# Nanobody mutants against a bacterial cytochrome b5

The target is cytochrome b5 from a Sphingobacteriaceae bacterium.

Target sequence: MSEVTLPKFSKNQLALRNGQDKPEIWVAYLGKIYDVTESRLWLNGKHYQHWAGQDLTEELAEAPHTDTVFSRLKLVGILS

Starting nanobody, numbered sequentially: EVQLVESGGGLVQAGGSLRLSCVASGITEDLDFVAWYRQPPGNERDWVATILLGLVDPADSVKGRFTVSRDNAKNTLYLQMNSLEPEDTATYYCWDLFGKIWGQGTLVTVSS

The two are predicted to dock like this:
């Protein structure tokens, strides 16, 4: 098992990964940043700016089993 | 105003199947962060499955029997329920995690 020091990103750097300013779509949850760019197929052209590039910790606070779902996503960094 | 409407409930024999629908209406069509719950008669609501951006995490009690799909053209999320058991009898709800909106529910009754 190896430990990797994850890069740190600011809120502004996170916000650029909204699928429009930069091609990536990132979200943050509980201090961690995840790449969800492949979710575009699920979105199928639906509006996503209300969550893309944002910290979703409070919005998903009542969501059951959110940690399990996020563990299946690509972790790309730490929100600082 | 945004509403969630569940449908597809009914009476089915044990071992049977039903497909439930959750339709979002109004000016917002955000079914990207959704959970399914069910409330058995006389009991509290139980979690059934969480759907985040197409990733599905089902409860152990329904794993392998219930699956989730979506029809984007109809803005509809489906819960396919197979191999139904009497213990699956409940009112089923979809829950919009962002809008904090519950549907009115659809009753599923599984007879032995």

Every structure and outcome here is a model's prediction, and none has been measured.

1. What does Leu55→Ile do to the starting design, our first template? Leu55, in CDR2, rests against the target's Val69, Arg72 and Leu73. Result: The calculation is indifferent, and the template stays. Isoleucine keeps the same partners, so this patch seems to accept either branched hydrocarbon.

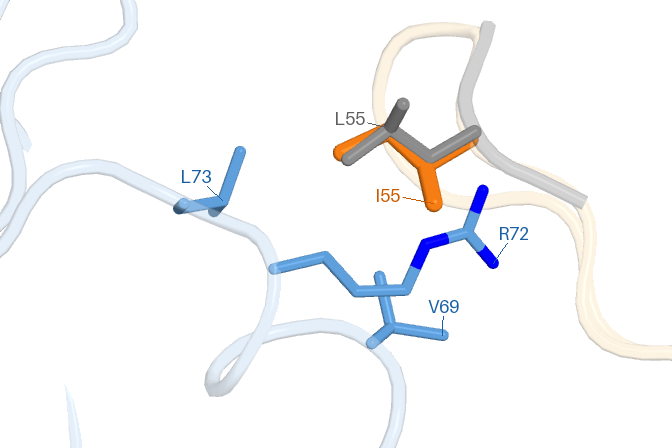
Leu55→Ile, with the old side chain gray, the new one orange and target Val69, Arg72 and Leu73 blue. Only one of the repeated predictions is pictured each time, with dashes for its possible hydrogen bonds; only those that persist from model to model count as bonds in the text.

2. How does Thr50→Ala/Leu52→Thr/Leu53→Met/Asp57→Gln fare? In CDR2, Thr50 hydrogen-bonds to the target's Pro64 backbone, Leu52 meets its Thr66, Val69 and Phe70, Leu53 its Val36, Ser39 and Trp51, and Asp57 its Thr68. Result: The calculation strongly disfavors this mutant and cannot place it reliably. No single replacement can be blamed.

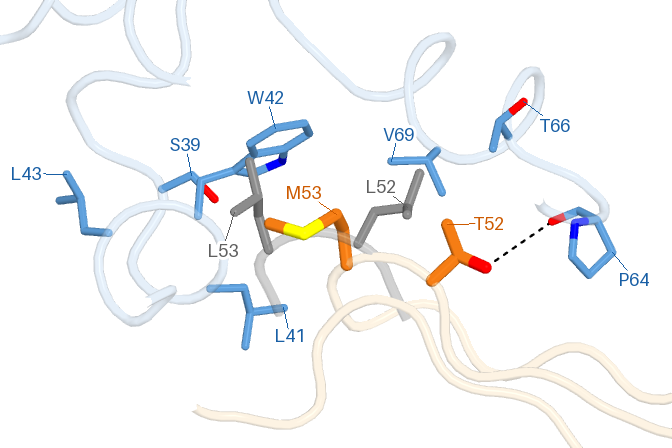
Leu52→Thr and Leu53→Met near target Ser39, Trp42, Thr66 and Val69.

3. What about Phe33→Val/Gly54→Ala? Phe33, in CDR1, lies against target Trp51, Leu56 and Leu60, while Gly54 grazes target Trp42. Result: The pair is disfavored. Ala54 reaches target Ser39 and Trp42, but Val33 only brushes Leu60. Losing the ring's hydrophobic coverage may outweigh the added methyl.

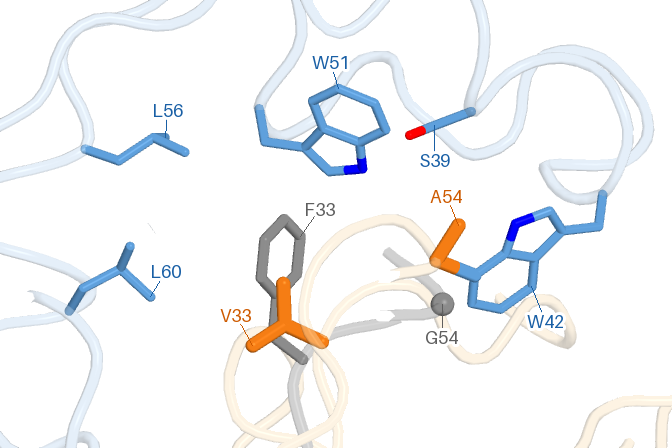
Phe33→Val/Gly54→Ala with target Ser39, Trp42, Trp51, Leu56 and Leu60.

4. What follows from Leu52→Pro? The leucine covers target Thr66, Val69 and Phe70. Result: Proline is heavily disfavored, with no dependable complex predicted. It lacks a backbone NH and restricts the chain, which may distort CDR2.

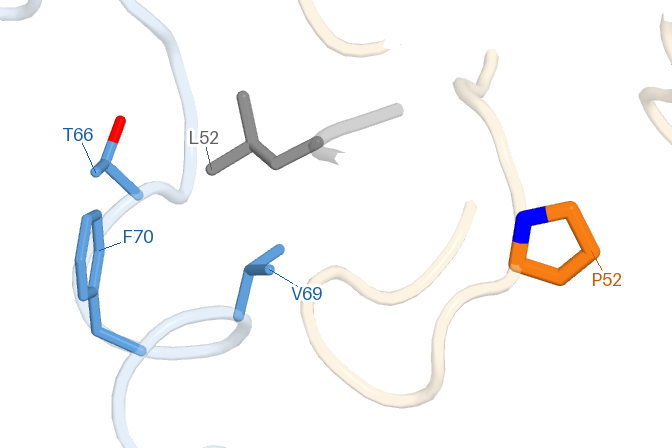
Leu52→Pro overlaid on the template's pose, beside target Thr66, Val69 and Phe70.

5. How does Glu29→Arg/Leu31→Gly/Leu52→Tyr/Gly54→Ala compare? Glu29, Leu31 and Gly54 skim the target around Trp42 and Lys46, and Leu52 sits on its Thr66, Val69 and Phe70. Result: The calculation disfavors the set. Tyr52 hydrogen-bonds to the target's Pro64 backbone, but binder Thr50 loses its bond there, and Gly31 makes no lasting contact. The new bond may merely substitute for the old.

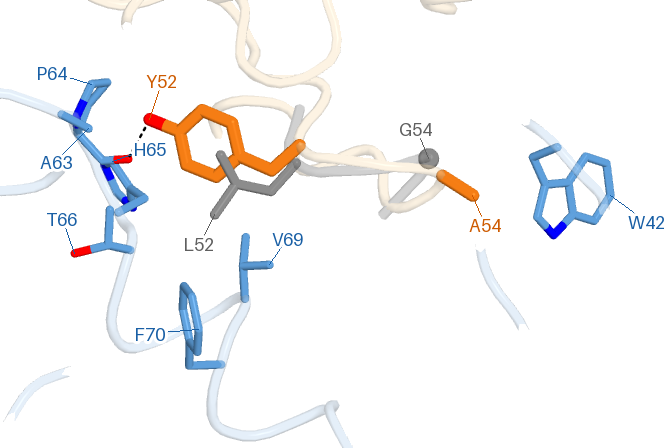
Leu52→Tyr and Gly54→Ala with target Trp42, Pro64, Thr66, Val69 and Phe70.

6. What does Glu29→Asp/Leu53→Tyr/Phe98→Tyr/Lys100→Asp do? Glu29 grazes target Lys46, and Leu53 meets target Val36, Ser39 and Trp51. In CDR3, Phe98 contacts the target's His50, Trp51, Leu56 and Glu59, and Lys100 its Glu62 and Glu59 backbone. Result: Strongly disfavored, the mutant has no trustworthy placement. An aspartate near glutamates, or hydroxyls in hydrophobic surroundings, could be responsible.

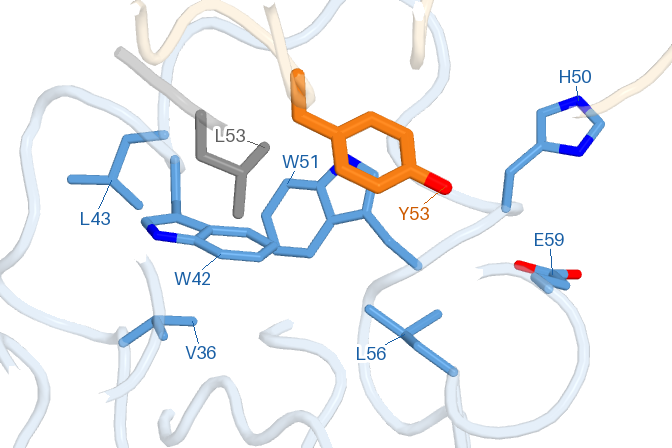
Leu53→Tyr among target Val36, Trp42, Trp51 and Leu56.

7. And Asp32→Trp? This CDR1 aspartate lightly touches target Trp42, Leu43 and Trp51. Result: The calculation has no preference, so the template stands. The indole settles against target Trp42 and Leu43, while binder Ile51 and Leu77 lose Trp42, suggesting an even trade.

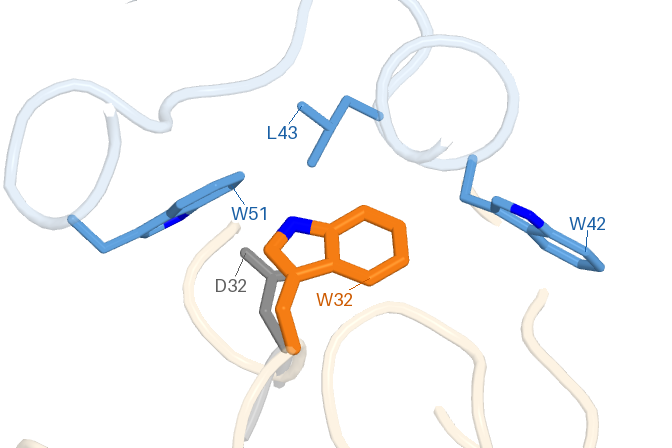
Asp32→Trp with target Trp42, Leu43 and Trp51.

8. What comes of Leu52→Gln/Phe98→Leu? Leu52 contacts the target's Thr66, Val69 and Phe70, and Phe98 its His50, Trp51, Leu56 and Glu59. Result: The calculation favors the pair, which becomes the template. Gln52 hydrogen-bonds to target Thr66, Leu98 reaches target Leu60, and binder Asp57 gains a bond to target His65. Added polar pairing may help, though the replacements cannot be credited separately.

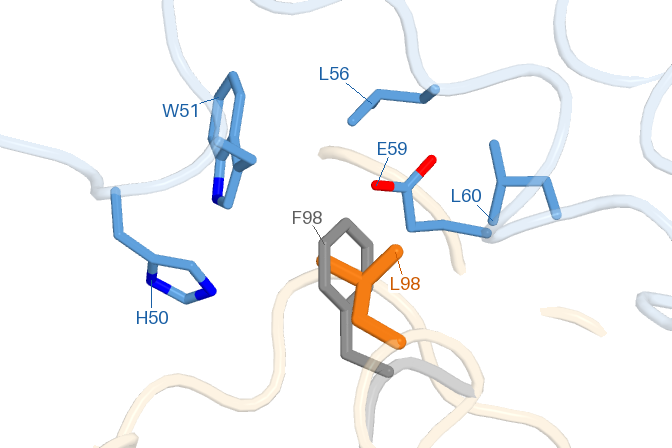
Phe98→Leu with target His50, Trp51, Leu56, Glu59 and Leu60.

9. How does Leu97→Pro/Leu98→Asp fare? Leu97 touches the target's Ala63, and Leu98 its Trp51, Glu59 and Leu60. Result: This pair is sharply disfavored, and its docking is uncertain. Proline may bend CDR3, and aspartate would bring negative charge close to target Glu59.

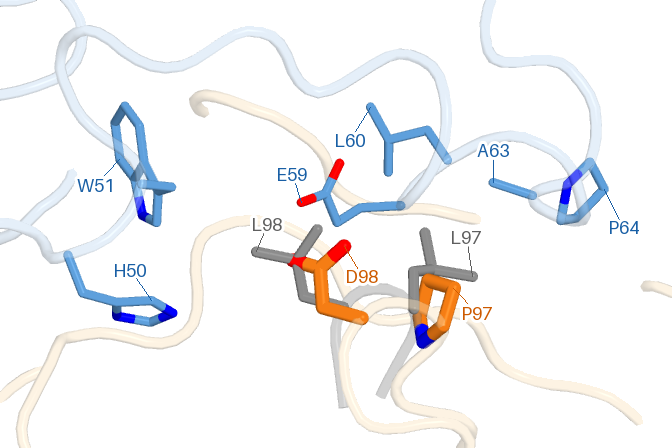
Leu97→Pro/Leu98→Asp overlaid on the template's pose, near target Trp51, Glu59, Leu60 and Ala63.

10. What about Phe33→Ile/Thr50→Ile/Leu55→Ala/Leu97→Tyr? The old residues engage, respectively, the target's Trp51/Leu56/Leu60 patch, Pro64 backbone, Val69/Arg72/Leu73 patch and Ala63. Result: The calculation strongly disfavors the combination and finds no reliable arrangement. Removing a ring, a hydrogen-bonding hydroxyl and most of a leucine offers several possible causes.

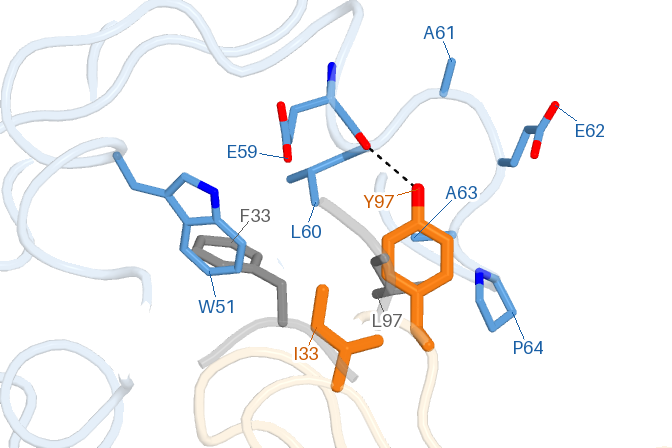
Phe33→Ile and Leu97→Tyr near target Trp51, Leu60, Ala63 and Pro64.

11. What does Phe33→Ile do alone? The ring lies against target Trp51, Leu56 and Leu60. Result: It is strongly disfavored, again without a credible complex, and could by itself account for the previous outcome. Taken with the Val33 mutant, this suggests that the patch needs a broad aromatic face.

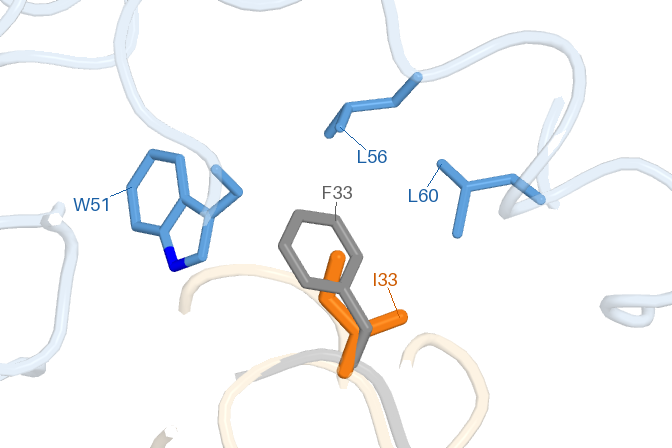
Phe33→Ile with target Trp51, Leu56 and Leu60.

12. How does Asp30→Tyr/Leu55→Asp compare? Asp30 now skims the target's Lys46, Gln49 and Trp51, and Leu55 covers its Val69, Arg72 and Leu73. Result: The calculation disfavors this by a wide margin, leaving the placement unresolved. Burying a carboxylate against valine and leucine is probably costly, although Tyr30 may contribute.

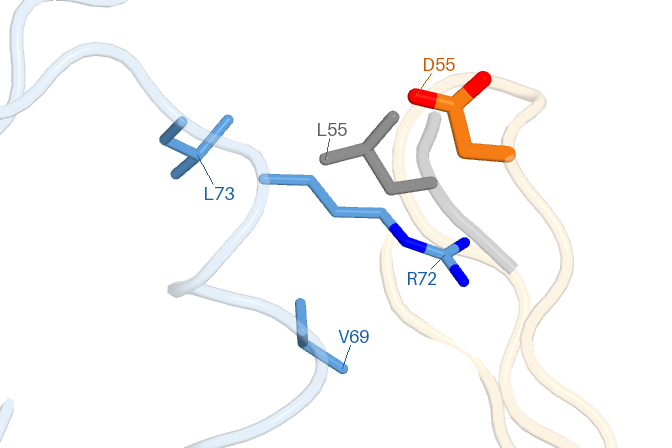
Leu55→Asp with target Val69, Arg72 and Leu73.

13. What follows from Asp57→Val? The aspartate hydrogen-bonds to target His65 and leans on Thr68. Result: Valine is favored and carried into the template. It keeps Thr68 and gives up the hydrogen bond, so contacts alone do not explain the gain. An uncharged side chain may be easier to shield from water here.

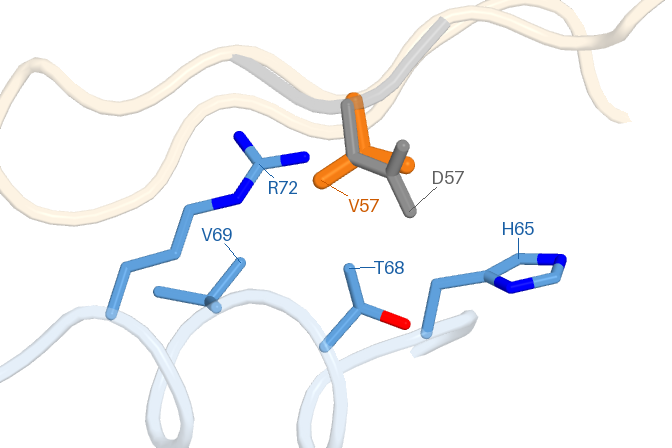
Asp57→Val with target His65, Thr68, Val69 and Arg72.

14. What does the reversion Gln52→Leu do? Gln52 touches target Thr66 and Val69, hydrogen-bonding to the threonine. Result: The calculation strongly disfavors it. Leucine regains target Phe70 but cannot make that bond, which appears valuable in this particular template.

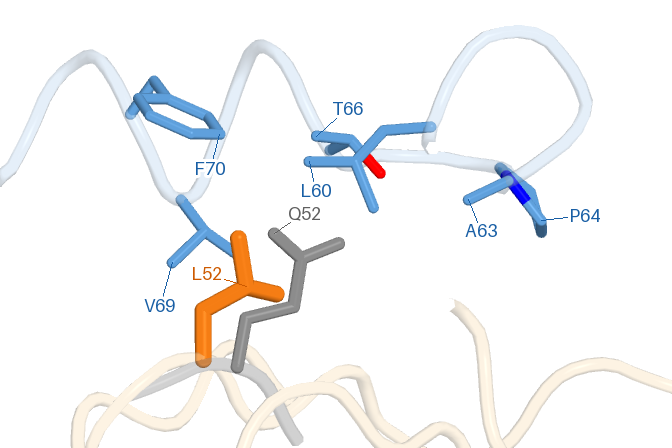
Gln52→Leu with target Thr66, Val69 and Phe70.

15. And Leu97→Phe? The leucine touches target Ala63. Result: Phenylalanine is disfavored, despite extending to target Leu60 and Pro64. The added contacts do not account for this, though the ring could be crowding the site.

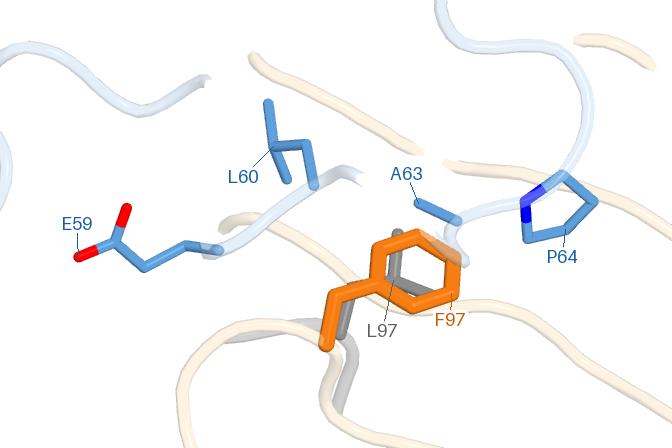
Leu97→Phe with target Glu59, Leu60, Ala63 and Pro64.

16. What comes of Gln52→Leu/Leu53→Phe/Pro58→Tyr/Leu97→Val? Gln52 bonds to the target's Thr66, Leu53 meets its Val36, Ser39 and Trp51, and Leu97 its Ala63. Pro58 has no stable contact. Result: Strongly favored by the calculation, this becomes the template. Phe53 nests among target Val27, Val36, Trp51, Leu56, Leu60, Phe70 and Leu73, and binder Asp30 forms a salt bridge with target Lys46. Leu52 touches Thr66 and Val69, Val97 keeps Ala63, and Tyr58 stays clear of the target. Filling the hydrophobic pocket is a plausible cause, though untested alone. Leu52, costly by itself, evidently depends on its context.

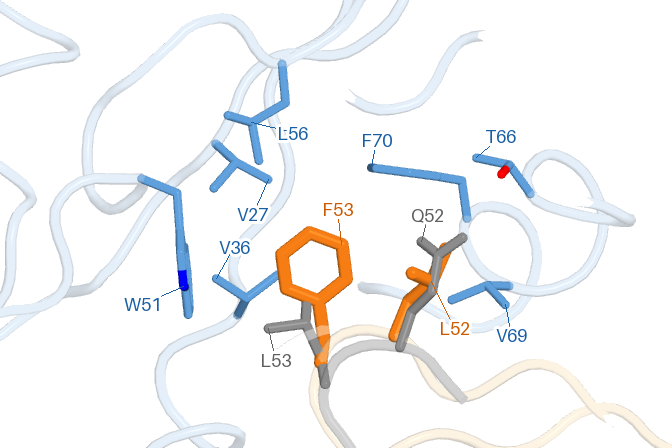
Leu53→Phe and Gln52→Leu with target Val27, Val36, Trp51, Leu56, Thr66, Val69 and Phe70.

17. How does Asp30→Asn/Val34→Met/Leu55→Ile/Val57→Glu fare? Asp30 pairs with the target's Lys46, Leu55 covers its Val69, Arg72 and Leu73, and Val57 touches its Thr68. Val34 makes no lasting contact. Result: The calculation disfavors the mutant. Ile55 keeps its partners and Glu57 forms a salt bridge with target Arg72, but Asn30 loses Lys46. That loss, or restoring charge at position 57, may be the cost.

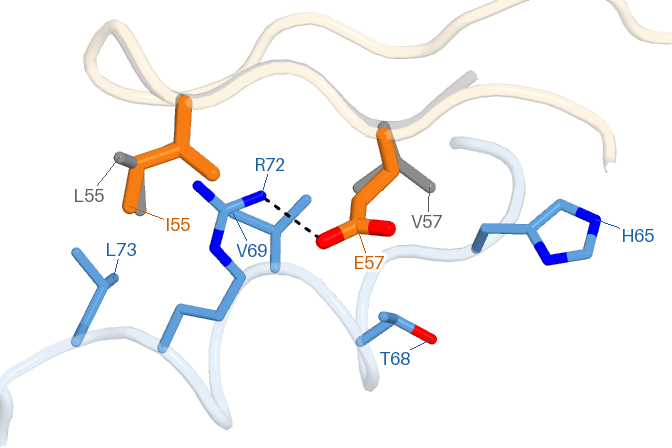
Leu55→Ile and Val57→Glu with target Thr68, Val69, Arg72 and Leu73.

18. What about Leu55→Gln/Trp95→Phe? Leu55 rests on the target's Val69, Arg72 and Leu73, and Trp95, in CDR3, on its Glu62. Result: This pair is disfavored. Gln55 loses Leu73, Phe95 only grazes Glu62, and binder Ala35 parts from target Pro64. Thinner nonpolar packing is a likely reason.

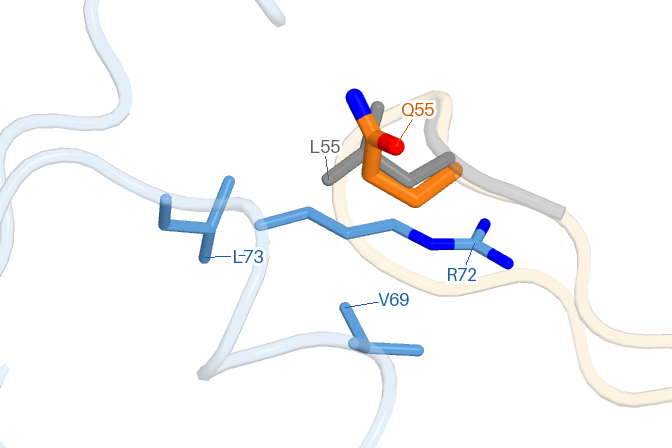
Leu55→Gln with target Val69, Arg72 and Leu73.

The best design overall is mutant 16, which the calculation strongly favors over the start and models with a confident interface. Its net replacements are Leu53→Phe/Asp57→Val/Pro58→Tyr/Leu97→Val/Phe98→Leu.

Final sequence: EVQLVESGGGLVQAGGSLRLSCVASGITEDLDFVAWYRQPPGNERDWVATILFGLVVYADSVKGRFTVSRDNAKNTLYLQMNSLEPEDTATYYCWDVLGKIWGQGTLVTVSS

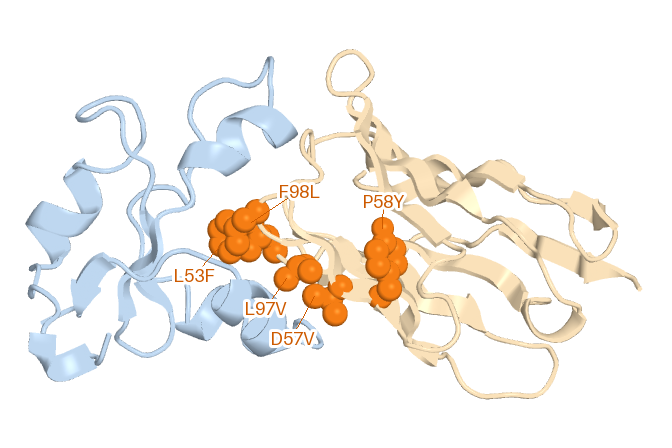
The final complex, with the target pale blue, the nanobody pale orange and side chains that differ from the start as orange spheres.

For this target, the predictions favor a hydrophobic center built from binder Phe33, against target Trp51, Leu56 and Leu60, and Phe53, in the pocket running from target Val27 to Phe70 and Leu73. Around it, they favor leucine or isoleucine at binder position 55, valine at 57, and modest aliphatic side chains at 97 and 98. Position 52 takes glutamine or leucine, depending on the accompanying replacements. The best model also keeps polar anchors: binder Asp30 and Asp32 pair with target Lys46, and binder Thr50, Val56 and Asn72 bond to the backbones of target Pro64, Arg72 and Trp42.

The predictions argue against shrinking binder Phe33, proline at 52 and a ring at 97. Less certainly, since these came with other replacements, they disfavor polar side chains at 55 and acidic ones at 98 or 100, beside the target's glutamates.